Interviewer: The target is the bacterial ribonuclease VapC: MIAEAFLDTNILLYACSAAPDDAEKKARATDLILTTRFALSSQVLQEFIANALRKPALGISESGIDATLELATHAPVKPVDLELIIRAVALRRRFQISHWDATIVAAAQALGCETLYSEDLSHGQDFEGLRVINPFL

The starting nanobody, numbered sequentially along its chain, is: EVQLVESGGGLVQPGGSLRLSCAASGGTFSALIRGWFRQAPGKEREFVAAIDADLGMYAYADSVKGRFTISADNSKNTAYLQMNSLKPEDTAVYYCAKNFPTGRKDWGQGTLVTVSS

A model of the two together, with the target as the first chain:
Amino acid sequence: MIAEAFLDTNILLYACSAAPDDAEKKARATDLILTTRFALSSQVLQEFIANALRKPALGISESGIDATLELATHAPVKPVDLELIIRAVALRRRFQISHWDATIVAAAQALGCETLYSEDLSHGQDFEGLRVINPFL
Amino acid sequence: EVQLVESGGGLVQPGGSLRLSCAASGGTFSALIRGWFRQAPGKEREFVAAIDADLGMYAYADSVKGRFTISADNSKNTAYLQMNSLKPEDTAVYYCAKNFPTGRKDWGQGTLVTVSS
């Protein structure tokens, strides 16, 4: 089944965060994860792990990382390969976004998602049929 | 070959309670996310509740919030739905699913809940 929506890295970080200031965003991210047919990419997972390890204030334990990876085994995960990188370069040029954001958009497009949930990209922006929603507004 | 088996359905009066169970049978099973759905006659199957117990995450449909409680015992490969304050509109066949909400769903065979005087 094709995934309904693609989740950017901050969705996973908020869902797993133990930081008190993240409580409202944690609740919203949790609801998305549990009720949406979501997809991810290898970039999203790498960024999640890197941030969990680098930012102790988030309180994401090794067991939290393991549980998140187990969750990911049940979702489409788009690998970042050369074909995707080439697509991301074109998106970066056309839409004037960062390369890392362009790679997220490229992965979501490649999986046929209609929605990209992201805090950092512009709410409401359309990438050729992929619509960005900031779930925290 | 893993099969999901729902149980605990039955006839109950309005205001009553039931506890549904969803157990895996027939093979190796990992229950990361369990979900409950229901389908009333002539209606589409609708979401009721979902859980990821390892991450401590829970979600409920607005129509059941405050009345239903989902839980899981991963050591027993079982999820539960405690249904309190039942109403006639809760009458439906209740299905559990594993791997919800990802792109793959494996449904159980369903258990009928009838809320009627």
């Amino acid at each position: 089944m094709i995934a309904e929506a693609f989740l950017d890295t901050n969705i996973l970080l908020y869902a797993c965060s133990a930081a008190p200031d993240d409580a409202e965003k944690k609740a919203r991210a949790t609801d998305l994860i549990l009720t949406t047919r979501f997809a991810l990419s290898s970039q999203v997972l790498q960024e999640f792990i890197a941030n969990a390890l680098r930012k102790p204030a988030l309180g994401i334990s090794e067991s939290g990382i393991d549980a998140t990876l187990e969750l990911a085994t049940h979702a489409p995960v788009k690998p970042v390969d050369l074909e995707l990188i080439i697509r991301a370069v074109a998106l970066r040029r056309r839409f004037q976004i960062s390369h890392w954001d362009a790679t997220i958009v490229a992965a979501a497009q490649a999986l046929g998602c209609e929605t990209l949930y992201s805090e950092d990209l512009s709410h409401g922006q359309d990438f050729e049929g992929l619509r960005v929603i900031n779930p925290f507004l | 070959e893993v099969q999901l088996v729902e149980s605990g359905g039955g006839l109950v009066q309005p205001g009553g309670s039931l506890r549904l169970s969803c157990a895996a049978s027939g093979g190796t099973f990992s229950a990361l996310i369990r979900g409950w759905f229901r389908q009333a006659p002539g209606k589409e199957r609708e979401f009721v509740a979902a859980i990821d117990a390892d991450l401590g995450m829970y979600a409920y449909a607005d129509s059941v919030k405050g009345r239903f409680t989902i839980s899981a015992d991963n050591s027993k490969n079982t999820a539960y739905l405690q249904m309190n304050s039942l109403k006639p509109e809760d009458t439906a066949v209740y299905y559990c699913a594993k791997n919800f909400p990802t792109g793959r769903k494996d449904w159980g065979q369903g258990t009928l809940v009838t809320v009627s005087s």

Designer: Every structure and outcome here comes from a structure prediction model, with no binding measured.

Interviewer: The first trial is D52F, in the binder's CDR2. What happens?

Designer: It is a better predicted binder than the start and becomes the running best. Asp52 only grazes the target's Leu34 and Leu71, whereas Phe52 rests against Leu71. The binder's Leu55 also gains contact with target Cys16 and Gly64. An aromatic ring probably suits these greasy helical residues better than a charged group does.

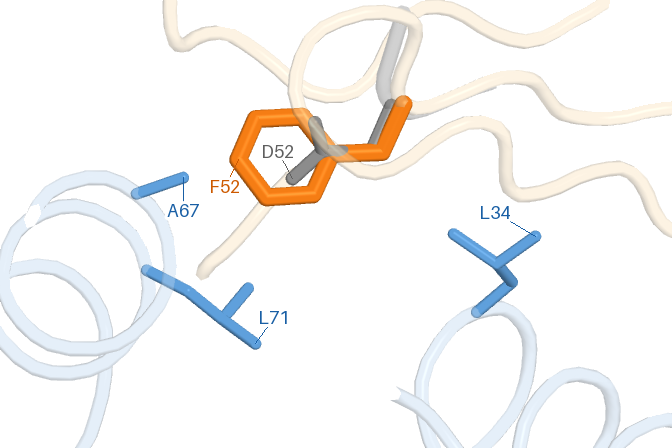
D52F near target Leu34, Ala67 and Leu71, with the old side chain gray, the new one orange and the target's residues blue. In every panel, a dashed line is a polar contact in that particular model; the discussion ignores those that don't recur across predictions.

Interviewer: What about L55V, in the same loop?

Designer: It comes out far behind the running best in the prediction. Leu55 lies against the target's Cys16, Gly64 and Ala67, but with valine the model cannot place the binder reliably. Valine is shorter and branches next to the backbone, so it may fail to reach those small residues.

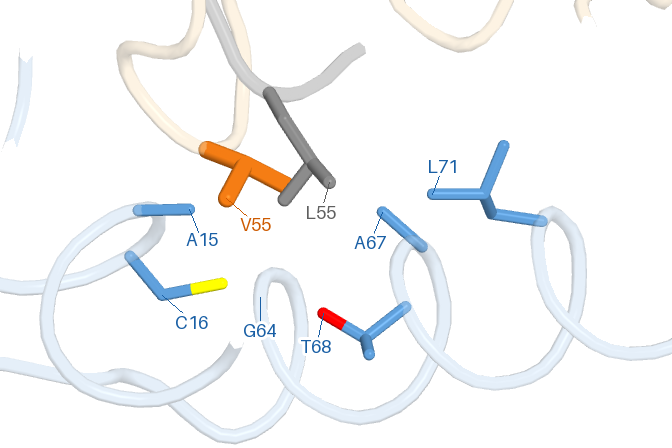
L55V with target residues including Cys16, Gly64 and Ala67.

Interviewer: And M57I, also in CDR2?

Designer: That is a much poorer predicted binder. Met57 nestles against the target's Thr30, Ile33 and Leu34, and the isoleucine variant has no dependable pose. Both side chains are hydrophobic, so I suspect methionine's length and flexibility matter.

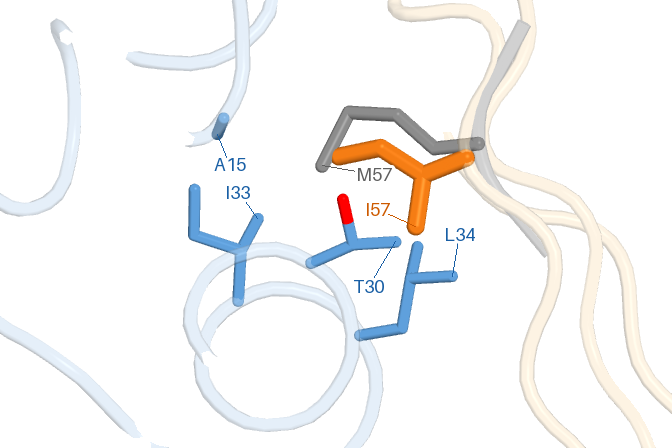
M57I laid onto the earlier design's pose, beside target Ala15, Thr30, Ile33 and Leu34.

Interviewer: How does M57Q do?

Designer: It falls far behind in the prediction, again with no trustworthy placement. Glutamine has roughly methionine's reach, but would bring a polar amide to that largely nonpolar patch. Together, the two variants suggest the site needs both a slender shape and hydrophobic character.

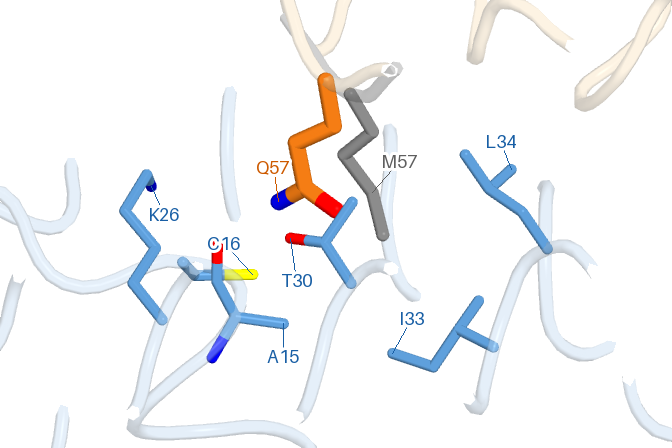
M57Q laid onto the earlier design's pose, with target residues including Thr30, Ile33 and Leu34.

Interviewer: Back at position 55, what does L55F give?

Designer: A far poorer predicted binder, whose pose is too uncertain to interpret. The ring may be too bulky for the space leucine fills by the target's Cys16, Gly64 and Ala67. With valine also losing, a close fit seems necessary, and Leu55 stays.

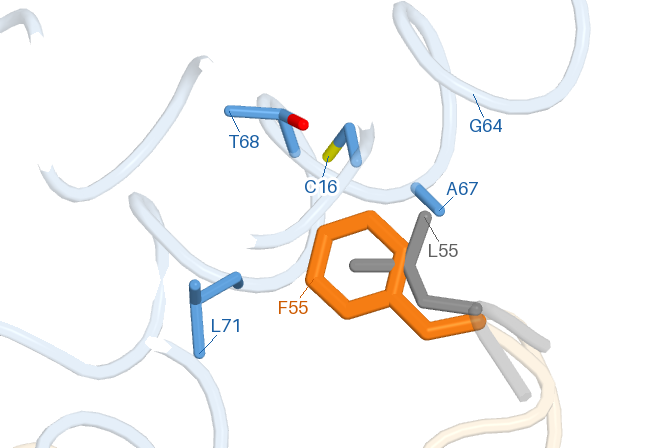
L55F with target residues including Cys16, Gly64 and Ala67.

Interviewer: Next is I33P/F100S, pairing mutations in CDR1 and CDR3.

Designer: The pair comes out behind in the prediction. The binder's Ile33 leans on target Leu34, while Pro33 holds no consistent contact. Phe100 has no stable partner at this stage, and Ser100 merely brushes target Arg37. Losing the isoleucine's packing or constraining the backbone with proline could hurt, but neither mutation is tested alone.

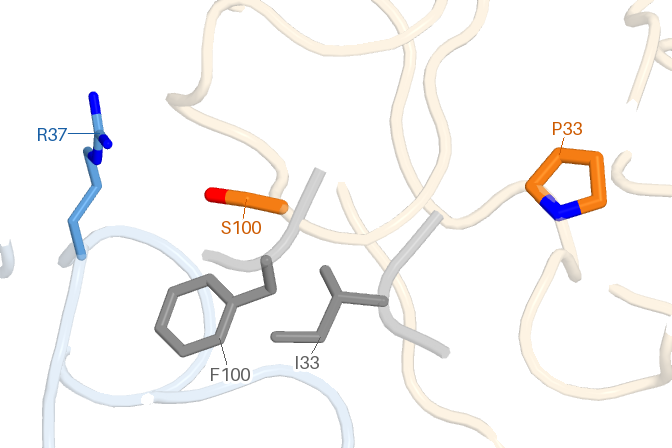
I33P/F100S, with the old binder laid onto the new pose and target Arg37 drawn.

Interviewer: What about N99M, in CDR3?

Designer: This is a better predicted binder, and the new running best. Asn99 has no lasting contact in the D52F design, and Met99 only skims target Leu34. More happens next door: the binder's Phe100 now meets target His74, and Pro101 sits against target Phe38 and forms a backbone-to-backbone hydrogen bond with it. Methionine may help indirectly, by changing how the loop lies.

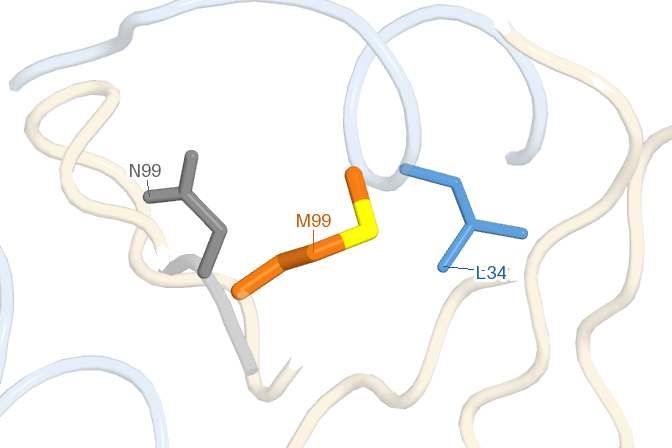
N99M beside target Leu34.

Interviewer: Then comes D54A/Y58T, both in CDR2.

Designer: It comes out ahead in the prediction, so both mutations join D52F and N99M in the running best. Position 54 grazes target Ala67 before and after, and position 58 stays in light touch with target Thr30, Asp31 and Leu34. The contacts don't explain the gain, and neither mutation can be credited separately.

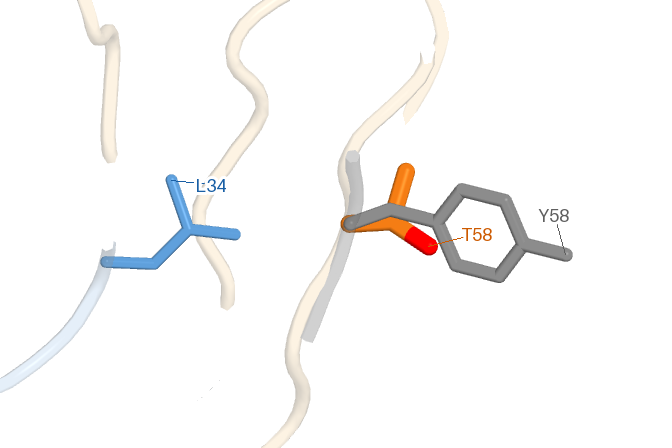
Y58T beside target Leu34.

Interviewer: How does P101N fare, in CDR3?

Designer: It is a poorer predicted binder. Besides its backbone hydrogen bond, Pro101 fits against the target's Phe38, Leu71, His74 and Ala75. Asn101 hydrogen-bonds to the backbone of Phe38 and His74 and reaches Arg37, but gives up Leu71. The binder's Phe52 also loses target Ala67, and Phe100 loses His74. The polar contacts apparently cannot replace proline's compact, rigid fit.

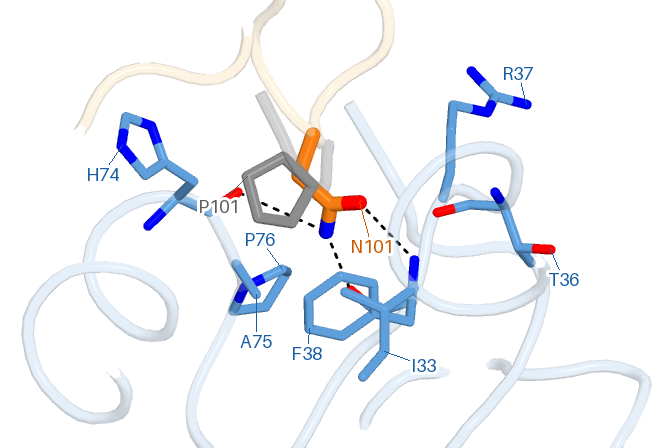
P101N with target residues including Arg37, Phe38, His74 and Ala75.

Interviewer: And its neighbor, T102G?

Designer: The prediction puts it behind. Thr102 rests on Pro76, in a target loop, while Gly102 makes only glancing contact with that residue and the target's Arg37, Phe38 and His74. Removing the side chain probably sacrifices packing and loosens CDR3.

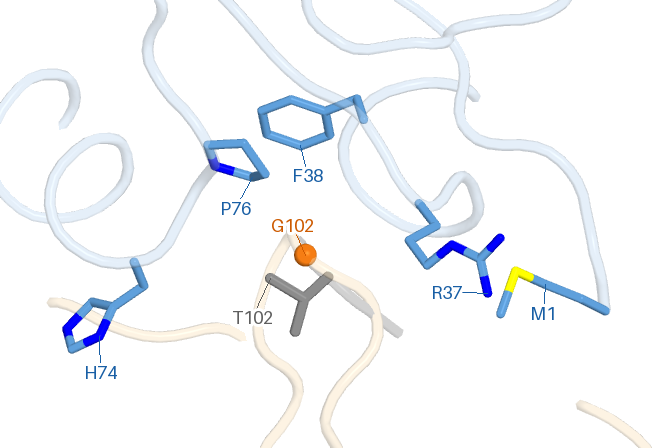
T102G with target residues including Arg37, Phe38, His74 and Pro76.

Interviewer: What does L32F do in CDR1?

Designer: It comes out about level in the prediction, so the running best stands. Leu32 has no regular partner, and Phe32 reaches target His74, but the binder's Met57 loses target Ala15. The gain and loss may offset each other.

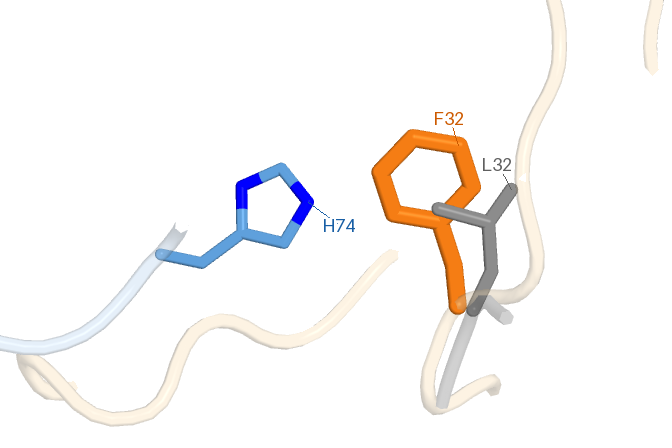
L32F beside target His74.

Interviewer: What about T102G/G103E, together in CDR3?

Designer: The result is a poorer predicted binder. Threonine's packing with target Pro76 gives way to faint contacts with Met1, Ile2, Arg37 and Phe38. Gly103 grazes target Arg37, and Glu103, despite its opposite charge, does no more, also brushing Met1 and His74. The binder's Pro101 loses its backbone bond to Phe38. T102G already loses alone, so I can only say glutamate doesn't rescue it.

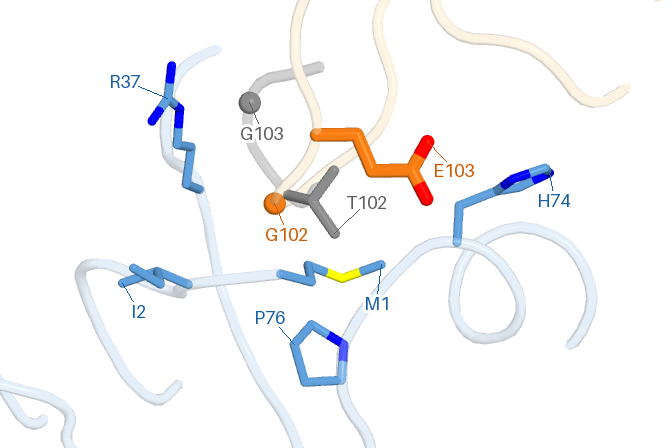
T102G/G103E with target residues including Met1, Arg37, His74 and Pro76.

Interviewer: And G103Q on its own?

Designer: It lands behind in the prediction. Gln103 loses glycine's light touch on target Arg37 and finds no steady replacement. The binder's Phe100 picks up Arg37, but Pro101 loses both its packing and its hydrogen bond with target Phe38, and Met57 loses target Ala15. Glycine may permit a loop shape that keeps Pro101 seated.

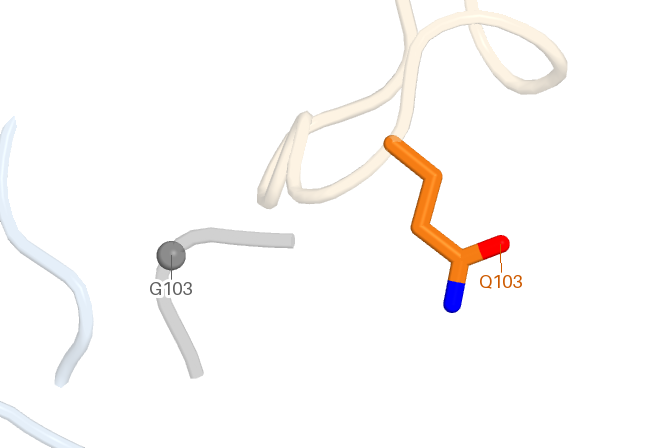
G103Q, with the old binder laid onto the new pose and no target residue near enough to draw.

Interviewer: How about A31L/R104Y, in CDR1 and CDR3?

Designer: As a predicted binder it is about equal to the running best, and isn't kept. Leu31 contacts target Glu70 as alanine does. Arg104 has no settled contact, whereas Tyr104 hydrogen-bonds to the backbone of target Leu34. The binder's Ile33 and Met99 gain contact with target His74, Ile33 adding a hydrogen bond through its backbone. However, Phe100 loses His74, Phe52 loses target Ala67 and Met57 loses target Ala15. The interface seems rearranged without net benefit.

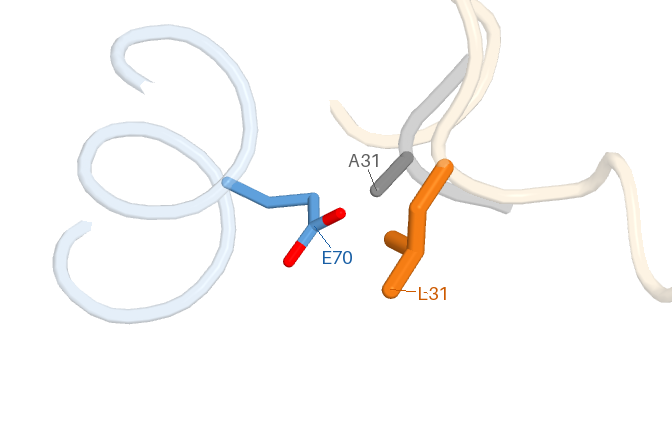
A31L beside target Glu70.

Interviewer: What happens with F100I, in CDR3?

Designer: It is a poorer predicted binder. Both side chains lie against target His74, so the contacts alone don't show why. A flat ring may meet histidine better than a branched side chain can.

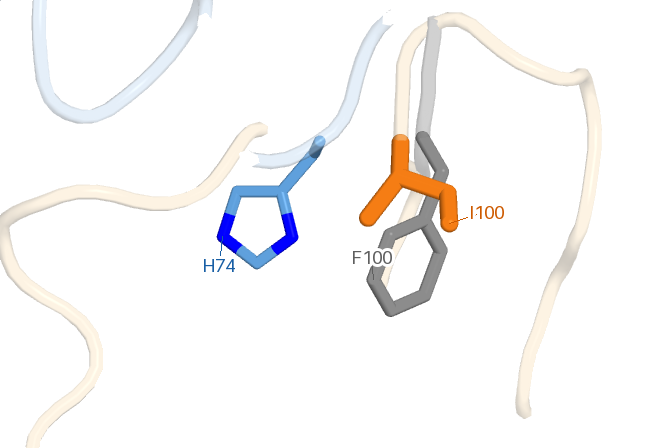
F100I beside target His74.

Interviewer: And P101Y?

Designer: That comes out behind in the prediction. Tyr101 keeps the target's His74 and Ala75 and adds Pro76, but leaves Phe38 and Leu71, and the backbone hydrogen bond moves from Phe38 to His74. As with asparagine, the binder's Phe52 loses target Ala67 and Phe100 loses His74. Both results suggest that proline helps seat other parts of the binder.

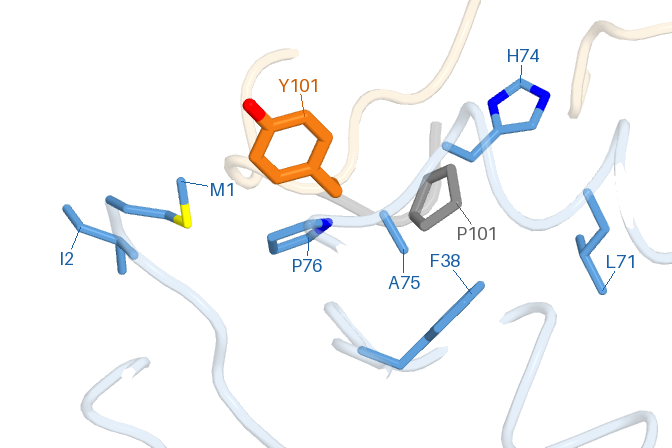
P101Y with target residues including Phe38, Leu71, His74, Ala75 and Pro76.

Interviewer: Which design is best overall?

Designer: D52F/D54A/Y58T/N99M, a far better predicted binder than the start, with a confidently modelled interface. Its sequence is: EVQLVESGGGLVQPGGSLRLSCAASGGTFSALIRGWFRQAPGKEREFVAAIFAALGMTAYADSVKGRFTISADNSKNTAYLQMNSLKPEDTAVYYCAKMFPTGRKDWGQGTLVTVSS

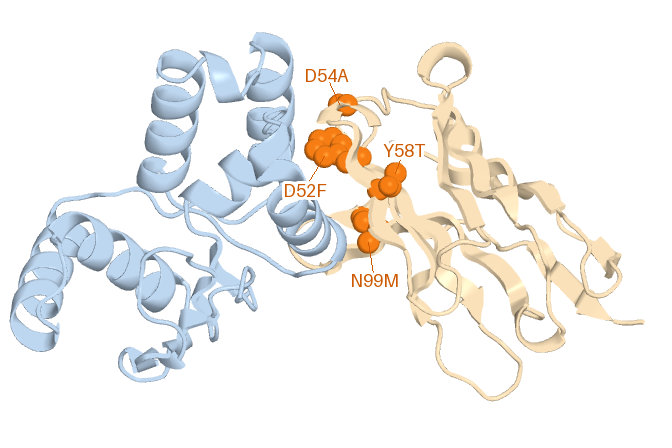
The whole final complex, with the target pale blue, the binder pale orange and side chains that differ from the start as orange spheres.

Interviewer: So what does this target want from a binder?

Designer: The predictions favor closely fitted, mostly nonpolar side chains. In CDR2, that means an aromatic Phe52 on the target's Ala67 and Leu71, a medium-sized Leu55 on Cys16, Gly64 and Ala67, and a flexible Met57 on Ala15, Thr30, Ile33 and Leu34. The binder's Ala31, Ile33, Phe47 and Ala59 add packing, though none is varied alone.

In CDR3, they favor Met99, an aromatic Phe100 on target His74, a compact Pro101 bonded to the backbone of target Phe38, Thr102 on target Pro76, and probably glycine at 103.

Above all, they argue against shrinking or enlarging Leu55, or making position 57 branched or polar. They also disfavor replacing Pro101 or stripping Thr102's side chain, and give little reward for new contacts that displace existing ones.